# Binder mutations on an acidic, tryptophan-bearing helical face of a WXG100 family protein

How does a small protein hold a helical surface that is both strongly acidic and studded with exposed aromatic rings? Charge and greasy contact must be satisfied side by side. The target here is a WXG100 family type VII secretion protein from Cyanophyceae, and the binder is a 92-residue minibinder. Both the structures and the binding outcomes below are computed by a model that judges predicted interfaces; none is measured, and whether any design really binds is unknown.

Target sequence: MSEYDQRQLHLMSEYIKEFEQGKLKLESLIDTLEALMVSLQTTEASWKDAFESEWWTLEQLYAVALEQSETNLLSSSRDAIDETIVNMKHLLGEVLSPKAALGV

Starting binder sequence: SPFEDARQRQLDIFAGAEVRPGIGANVVNRPARRLRRRARALGSQEELDEYVASQSRIARPVTEKLTAVLGESDEVTEALIEARKDLIAGLQ

Folding the sequences together gives this model.
Amino acid sequence: MSEYDQRQLHLMSEYIKEFEQGKLKLESLIDTLEALMVSLQTTEASWKDAFESEWWTLEQLYAVALEQSETNLLSSSRDAIDETIVNMKHLLGEVLSPKAALGV
Amino acid sequence: SPFEDARQRQLDIFAGAEVRPGIGANVVNRPARRLRRRARALGSQEELDEYVASQSRIARPVTEKLTAVLGESDEVTEALIEARKDLIAGLQ
């Protein structure tokens, strides 16, 4: 995995932390993660598919939440968003592990 | 060029997936606009082919996960699930 991709993946992890700390809004996280994941050049296609699957899940849950906000519905969407964030953190932890680096 | 023609056809498909304002329109239009924006930025046939293939590979897993999480609970959720099926069918 390239040094460039390692930096991008680390940035993705850092932006998730900022979101969890309340320093970054969900829509900003969605847009920033999109730009970073699309910029990946040497990361395995199977990993990128898995991460983008979680990213689309997050984006569409947010879109549904926006449509429903006028009705004060959203608790089930919040649980699903939280689970999606956990899944993204697991994927990033796996790809940034020393064992994954040996496969480049 | 053949690549520019292929990219334009894909852009037209995504633009055609957008619907008029109304209940559920944002859940339909947001993914279509994102897919179009990404396709517009592609610079080669190889990138376009991989983009279409990648989105096609994840289409069903995403739709299945959203269906499981959101269920059949309301009009917005149904619009999202229907729109994703139509949008993904245009990834050819």

On the target, E27, D31, E34, D49, E52, E54, E59 and E67 supply negative charge, while W55, W56, L61, A63 and V64 offer nonpolar surface. The starting binder meets them mainly with helices 2 and 3. Its R30, R34, R37 and R38 on helix 2, and R57 and K65 on helix 3, form salt bridges with the acids. Its V27, L35, V62, L66 and L70 pack on the nonpolar parts. The starting binder is the first current lead, and each mutant below is compared with the current lead of its moment.

**Mutant 1.** S54Q lies on binder helix 3, where S54 hydrogen-bonds to target D49. The mutation is predicted to be neutral, and the current lead stays unchanged. Q54 keeps the bond to D49 and adds one to E52. Glutamine is longer and still polar, which probably explains the extra reach, but the added bond brings no computed benefit.

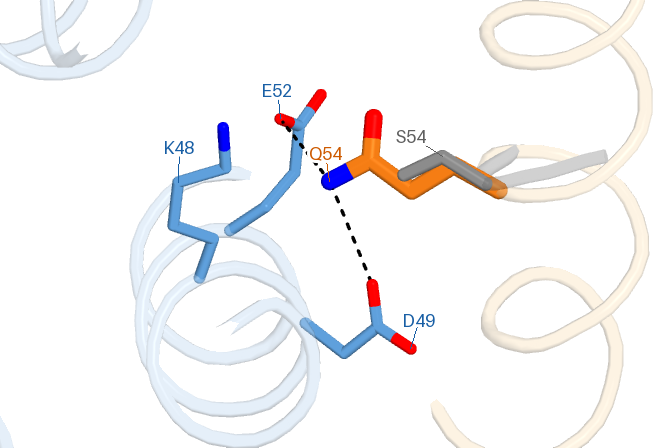
Close-up of S54Q, with the old side chain gray, the new one orange and target residues K48, D49 and E52 blue. Dashes in these pictures mark polar contacts in a single prediction; the text counts only contacts that most of the models share.

**Mutant 2.** R38L changes binder helix 2, where R38 forms salt bridges with target E34 and E52 and packs on E34 and V38. The mutant is predicted to destabilize the complex and is set aside. L38 still packs on E34, but both salt bridges are gone. The likely reason is charge: leucine has none to offer two glutamates.

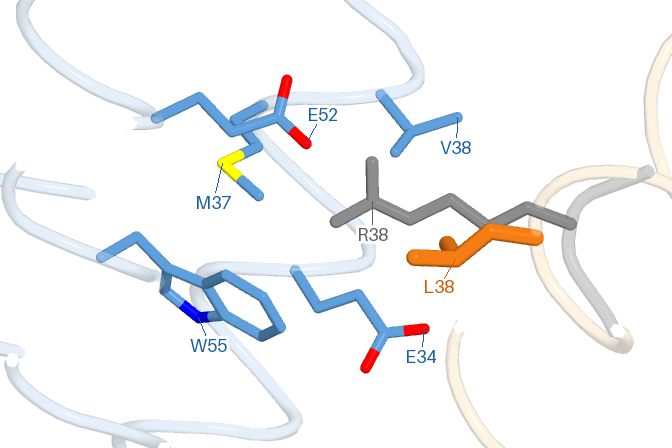
Close-up of R38L with target residues E34, M37, V38, E52 and W55.

**Mutant 3.** R38E acts on the same arginine, with the same salt bridges to E34 and E52 at stake, and reverses its charge. The modelled interface deteriorates, so R38 remains in the current lead. E38 sits close to target E34, like charge facing like, and repulsion plausibly contributes to the loss. Nearby, binder R30 and R34 also lose salt bridges, to E27 and D31 respectively.

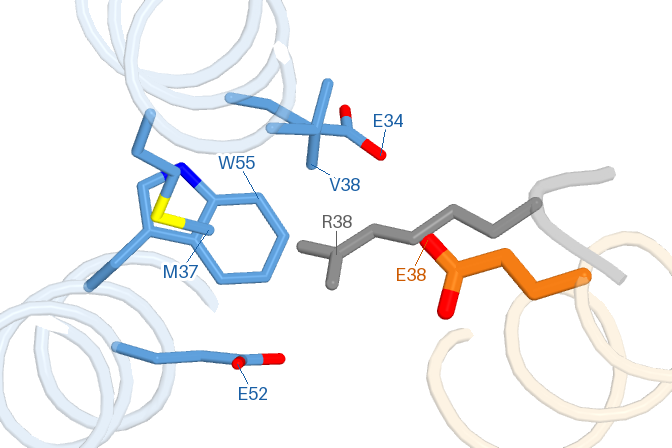
Close-up of R38E with target residues E34, M37, V38, E52 and W55.

**Mutant 4.** L35F enlarges a nonpolar side chain on binder helix 2; L35 packs on target W56. In silico the mutant performs level with the current lead, which is retained. F35 packs on the same tryptophan. Both side chains are nonpolar, which may be why the exchange matters so little.

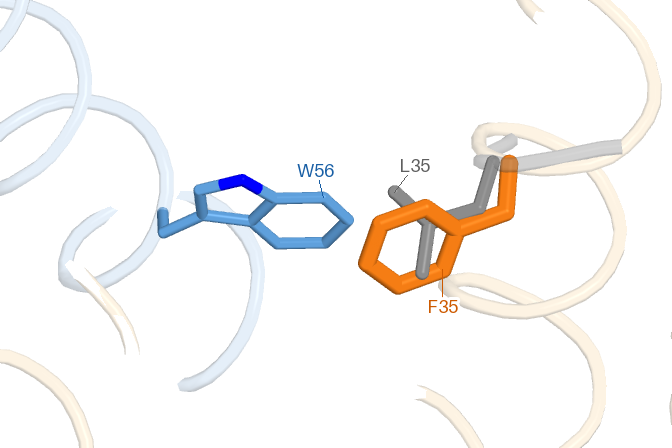
Close-up of L35F with target residue W56.

**Mutant 5.** A25S falls near the start of binder helix 2, where A25 makes only marginal contact with target E67. No meaningful change is predicted, and A25 stays. In the model, residue 25 now hydrogen-bonds to E67 through its backbone, not through the new serine hydroxyl. The mutation therefore adds no side-chain contact of its own, in keeping with the flat result.

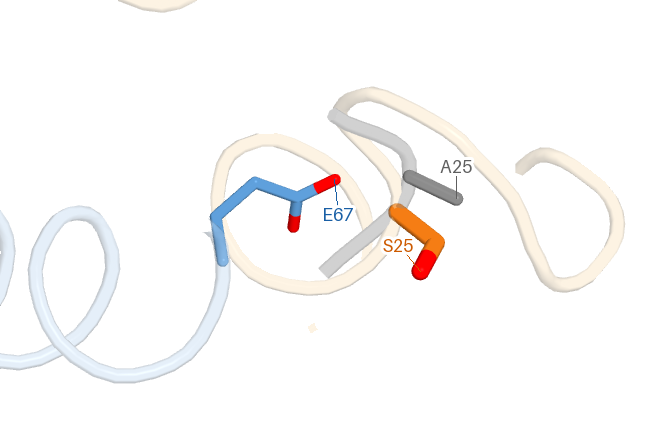
Close-up of A25S with target residue E67.

**Mutant 6.** L66N puts a polar amide on binder helix 3 in place of a leucine that packs on target T57, Q60 and L61. The predicted effect is negligible, and the current lead keeps L66. N66 retains only the contact with Q60, and binder L70 loses its packing on L61. On contacts alone a loss might be expected; the model does not show why none appears.

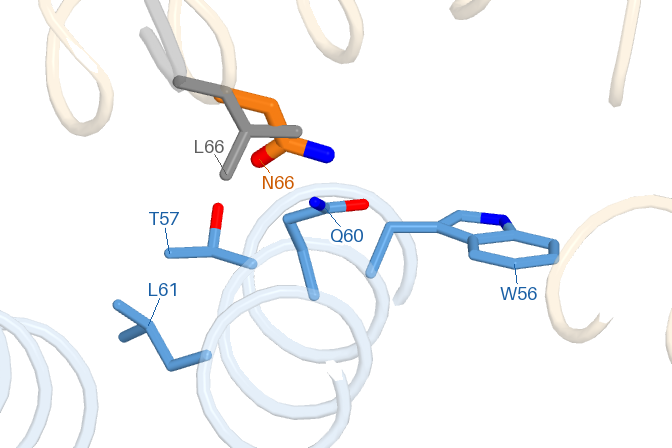
Close-up of L66N with target residues W56, T57, Q60 and L61.

**Mutant 7.** V69F, also on binder helix 3, replaces a valine that packs on target A80. This mutant outperforms the current lead in silico and becomes the new one, so F69 is carried forward. F69 packs on T57, A80 and E83, and binder D74 and V76 gain contacts with L73 and Q68. The larger aromatic ring probably helps by covering more of the target surface.

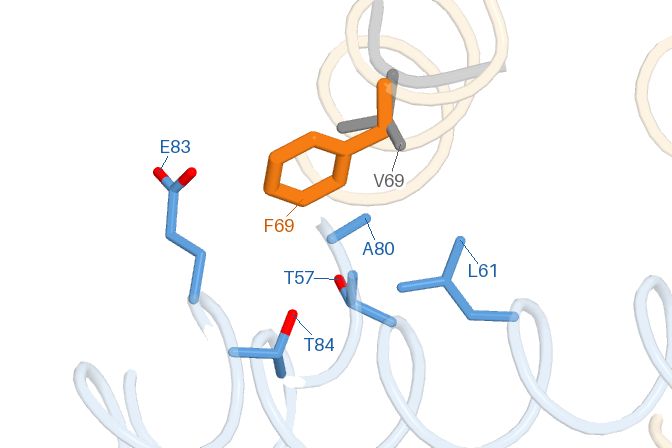
Close-up of V69F with target residues T57, L61, A80, E83 and T84.

**Mutant 8.** G16A, made on the lead carrying F69, alters a binder loop residue that has no steady contact with the target. The computed outcome is essentially unchanged, and G16 is kept. A16 makes no steady contact either, although binder L70 newly packs on target S76 and S77. A small change away from the interface would be expected to have little direct effect.

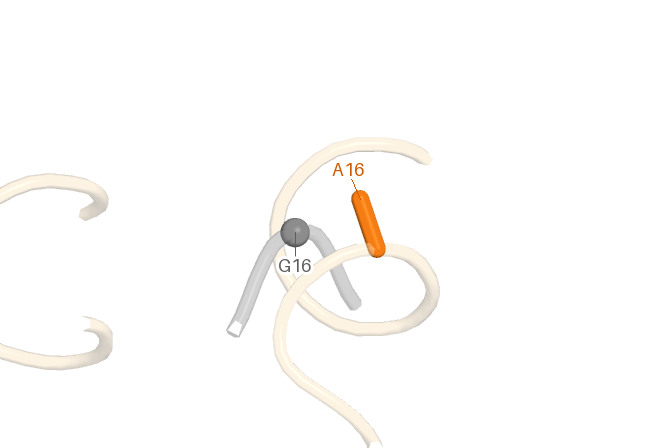
Close-up of G16A, with no target residue close enough to be drawn.

**Mutant 9.** R34K exchanges one basic residue for another on binder helix 2. R34 forms salt bridges with target D31, E34 and E59 and packs on W55, W56 and E59. The mutant is predicted to be equivalent to the current lead, which stands. K34 keeps the salt bridge with E34 and the packing on both tryptophans, but loses the other two salt bridges. Retained positive charge is a plausible reason for the tolerance.

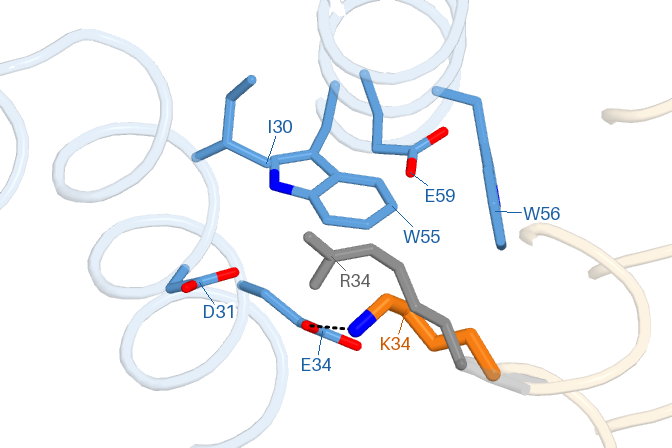
Close-up of R34K with target residues I30, D31, E34, W55, W56 and E59.

**Mutant 10.** R38K returns to the arginine that pairs with target E34 and E52 and packs on E34 and V38, this time preserving its charge. Prediction places the mutant on a par with the current lead, and R38 is retained. K38 makes no steady contact in the model. Even so, its positive charge may still suit the acidic surroundings, which would fit the losses seen with neutral leucine and negative glutamate.

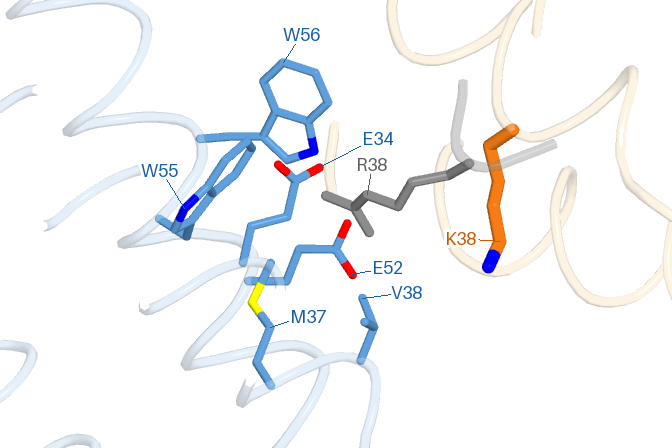
Close-up of R38K with target residues E34, M37, V38, E52, W55 and W56.

**Mutant 11.** F69S removes the aromatic ring carried by the current lead, which packs on target T57, A80 and E83. The predicted difference is too small to separate the two, and F69 stays. S69 has only a glancing contact with A80, while binder L70 gains packing on S77. These contacts do not explain the parity, and the result tempers any claim that the ring itself is essential.

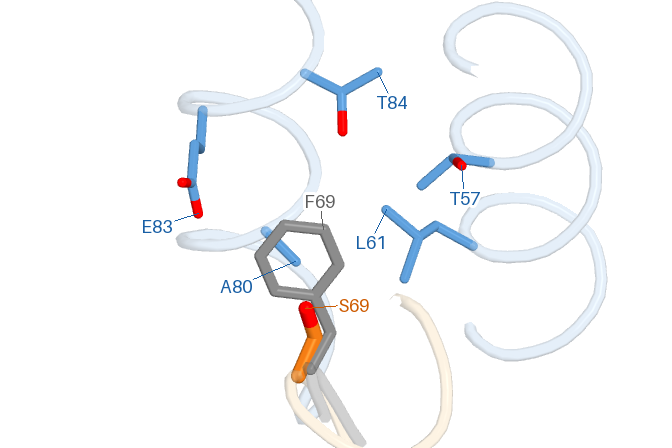
Close-up of F69S with target residues T57, L61, A80, E83 and T84.

**Mutant 12.** R57I replaces a helix 3 arginine that forms a salt bridge with target D49. The complex is predicted to be strongly destabilized, and the mutation is dropped. I57 has no steady contact with the target, and binder D74 also loses its hydrogen bond to Q68. Isoleucine cannot pair with an acid, so the lost charge is the likely main cause.

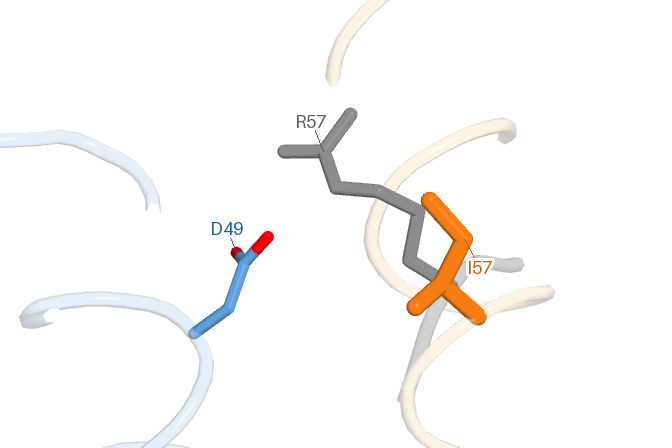
Close-up of R57I with target residue D49.

**Mutant 13.** K65E reverses a charge on binder helix 3, where K65 forms a salt bridge with target E54 and packs on T57. The modelled interface neither improves nor deteriorates appreciably, and K65 remains. E65 lies near E54, an unfavorable pairing of like charges, yet it still packs on T57 and hydrogen-bonds to it. That new polar contact may offset the lost salt bridge.

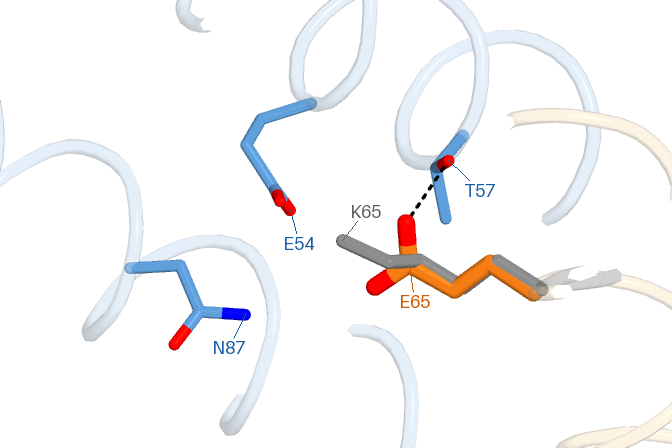
Close-up of K65E with target residues E54, T57 and N87.

**Mutant 14.** L66A cuts back the helix 3 leucine that packs on target T57, Q60 and L61. A predicted loss follows, and L66 is kept. A66 grazes Q60 at most, and binder V27 and P31 lose packing on A63 and Q60. Alanine's small size leaves less surface to bury, a probable contributor, although size alone does not account for the tolerated asparagine.

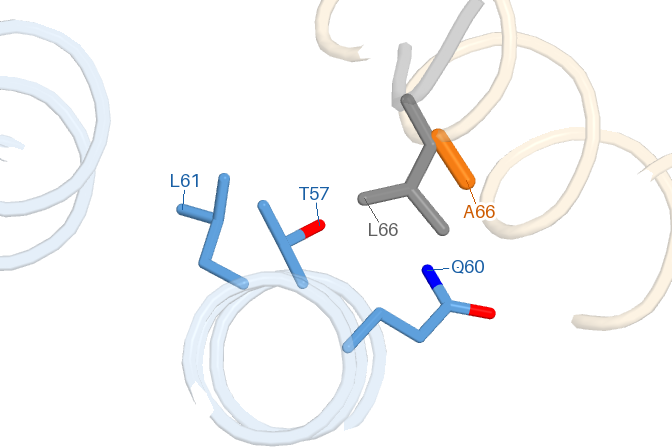
Close-up of L66A with target residues T57, Q60 and L61.

**Mutant 15.** L66F tries a larger nonpolar side chain at the same place, again giving up the leucine that touches T57, Q60 and L61. It underperforms the current lead in silico, and L66 persists. F66 packs on Q60 and V64 but leaves T57 and L61, while binder L70 also loses L61. The bulkier ring may fit less well here, though the contacts offer no single rule covering all three replacements.

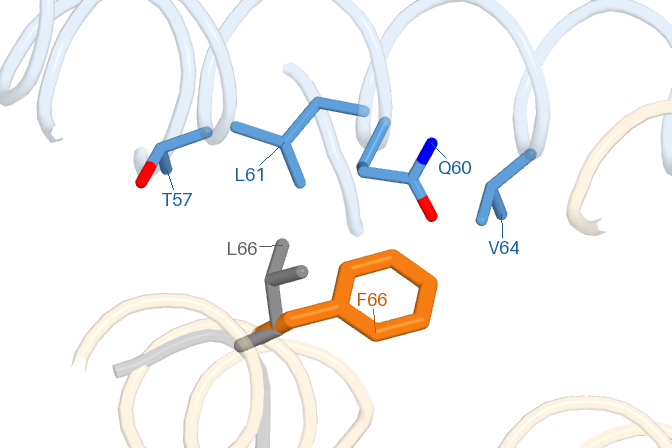
Close-up of L66F with target residues T57, Q60, L61 and V64.

**Mutant 16.** P31Q substitutes a polar side chain on binder helix 2 for a proline that packs on target W56 and Q60. The mutant is predicted to stabilize the complex relative to the current lead and takes its place, carrying Q31 together with F69. Q31 still packs on W56 and now hydrogen-bonds to Q60. Matching one amide with another is a plausible source of the gain.

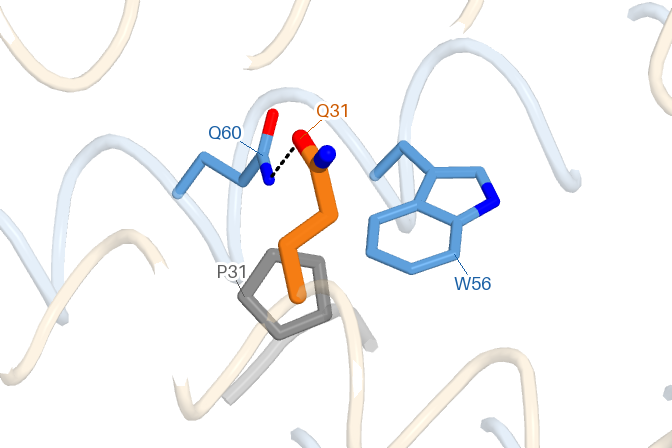
Close-up of P31Q with target residues W56 and Q60.

**Mutant 17.** R57E, made on the lead carrying F69 and Q31, reverses the charge of the arginine that pairs with target D49. A large predicted loss results, and R57 is retained. The model gives no dependable placement for this mutant, so its contacts cannot be read. Repulsion between E57 and the acidic patch is the likely problem, consistent with the severe loss when the charge was merely removed.

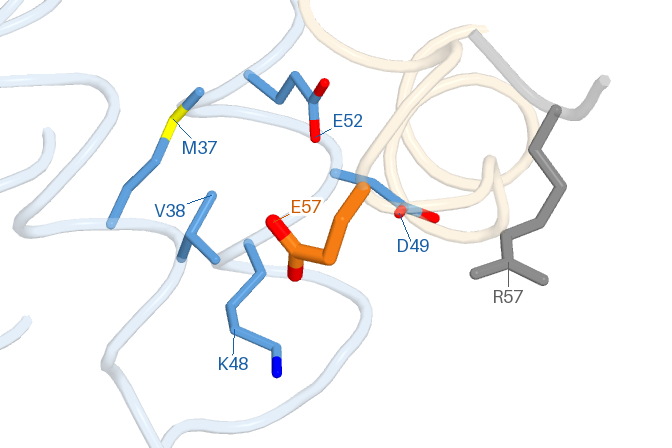
Close-up of R57E, with the variant laid onto the earlier design's pose and target residues M37, V38, K48, D49 and E52.

The best design overall is the starting binder with V69F + P31Q, and it is predicted to surpass that starting point.

Final binder sequence: SPFEDARQRQLDIFAGAEVRPGIGANVVNRQARRLRRRARALGSQEELDEYVASQSRIARPVTEKLTAFLGESDEVTEALIEARKDLIAGLQ

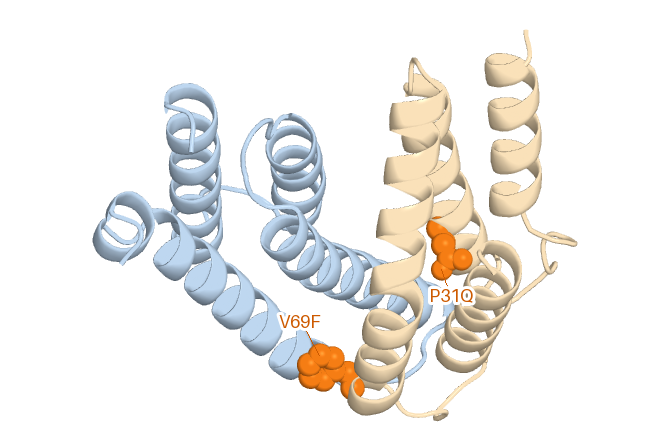
The whole final complex, with the target pale blue, the binder pale orange and the side chains that differ from the start shown as orange spheres.

**What this target wants from a binder**

The predictions favor positive charge opposite the target's acids. The clearest case is binder position 57, facing D49: arginine is strongly preferred, and both a neutral and a negative replacement cost heavily. Position 38, near E34 and E52, also favors a basic side chain; lysine serves as well as arginine, whereas leucine and glutamate do worse. Position 34 likewise accepts either basic residue. The rule is not universal, since position 65 tolerates glutamate beside E54.

Around W56 and Q60, the predictions favor nonpolar contact combined with a suitable polar partner. Leucine and phenylalanine are interchangeable at position 35, and glutamine is preferred to proline at position 31. At position 66, leucine or asparagine is favored over alanine or phenylalanine, for reasons the contacts leave open. At position 69, phenylalanine improves on valine, but serine matches phenylalanine, so the value of the aromatic ring remains uncertain.

What to avoid, above all, is removing or reversing the positive charge at positions 57 and 38. Nor should a longer list of contacts be taken as a promise of tighter binding: S54Q gains a hydrogen bond without a predicted benefit, and R38K loses its steady contacts without a predicted penalty.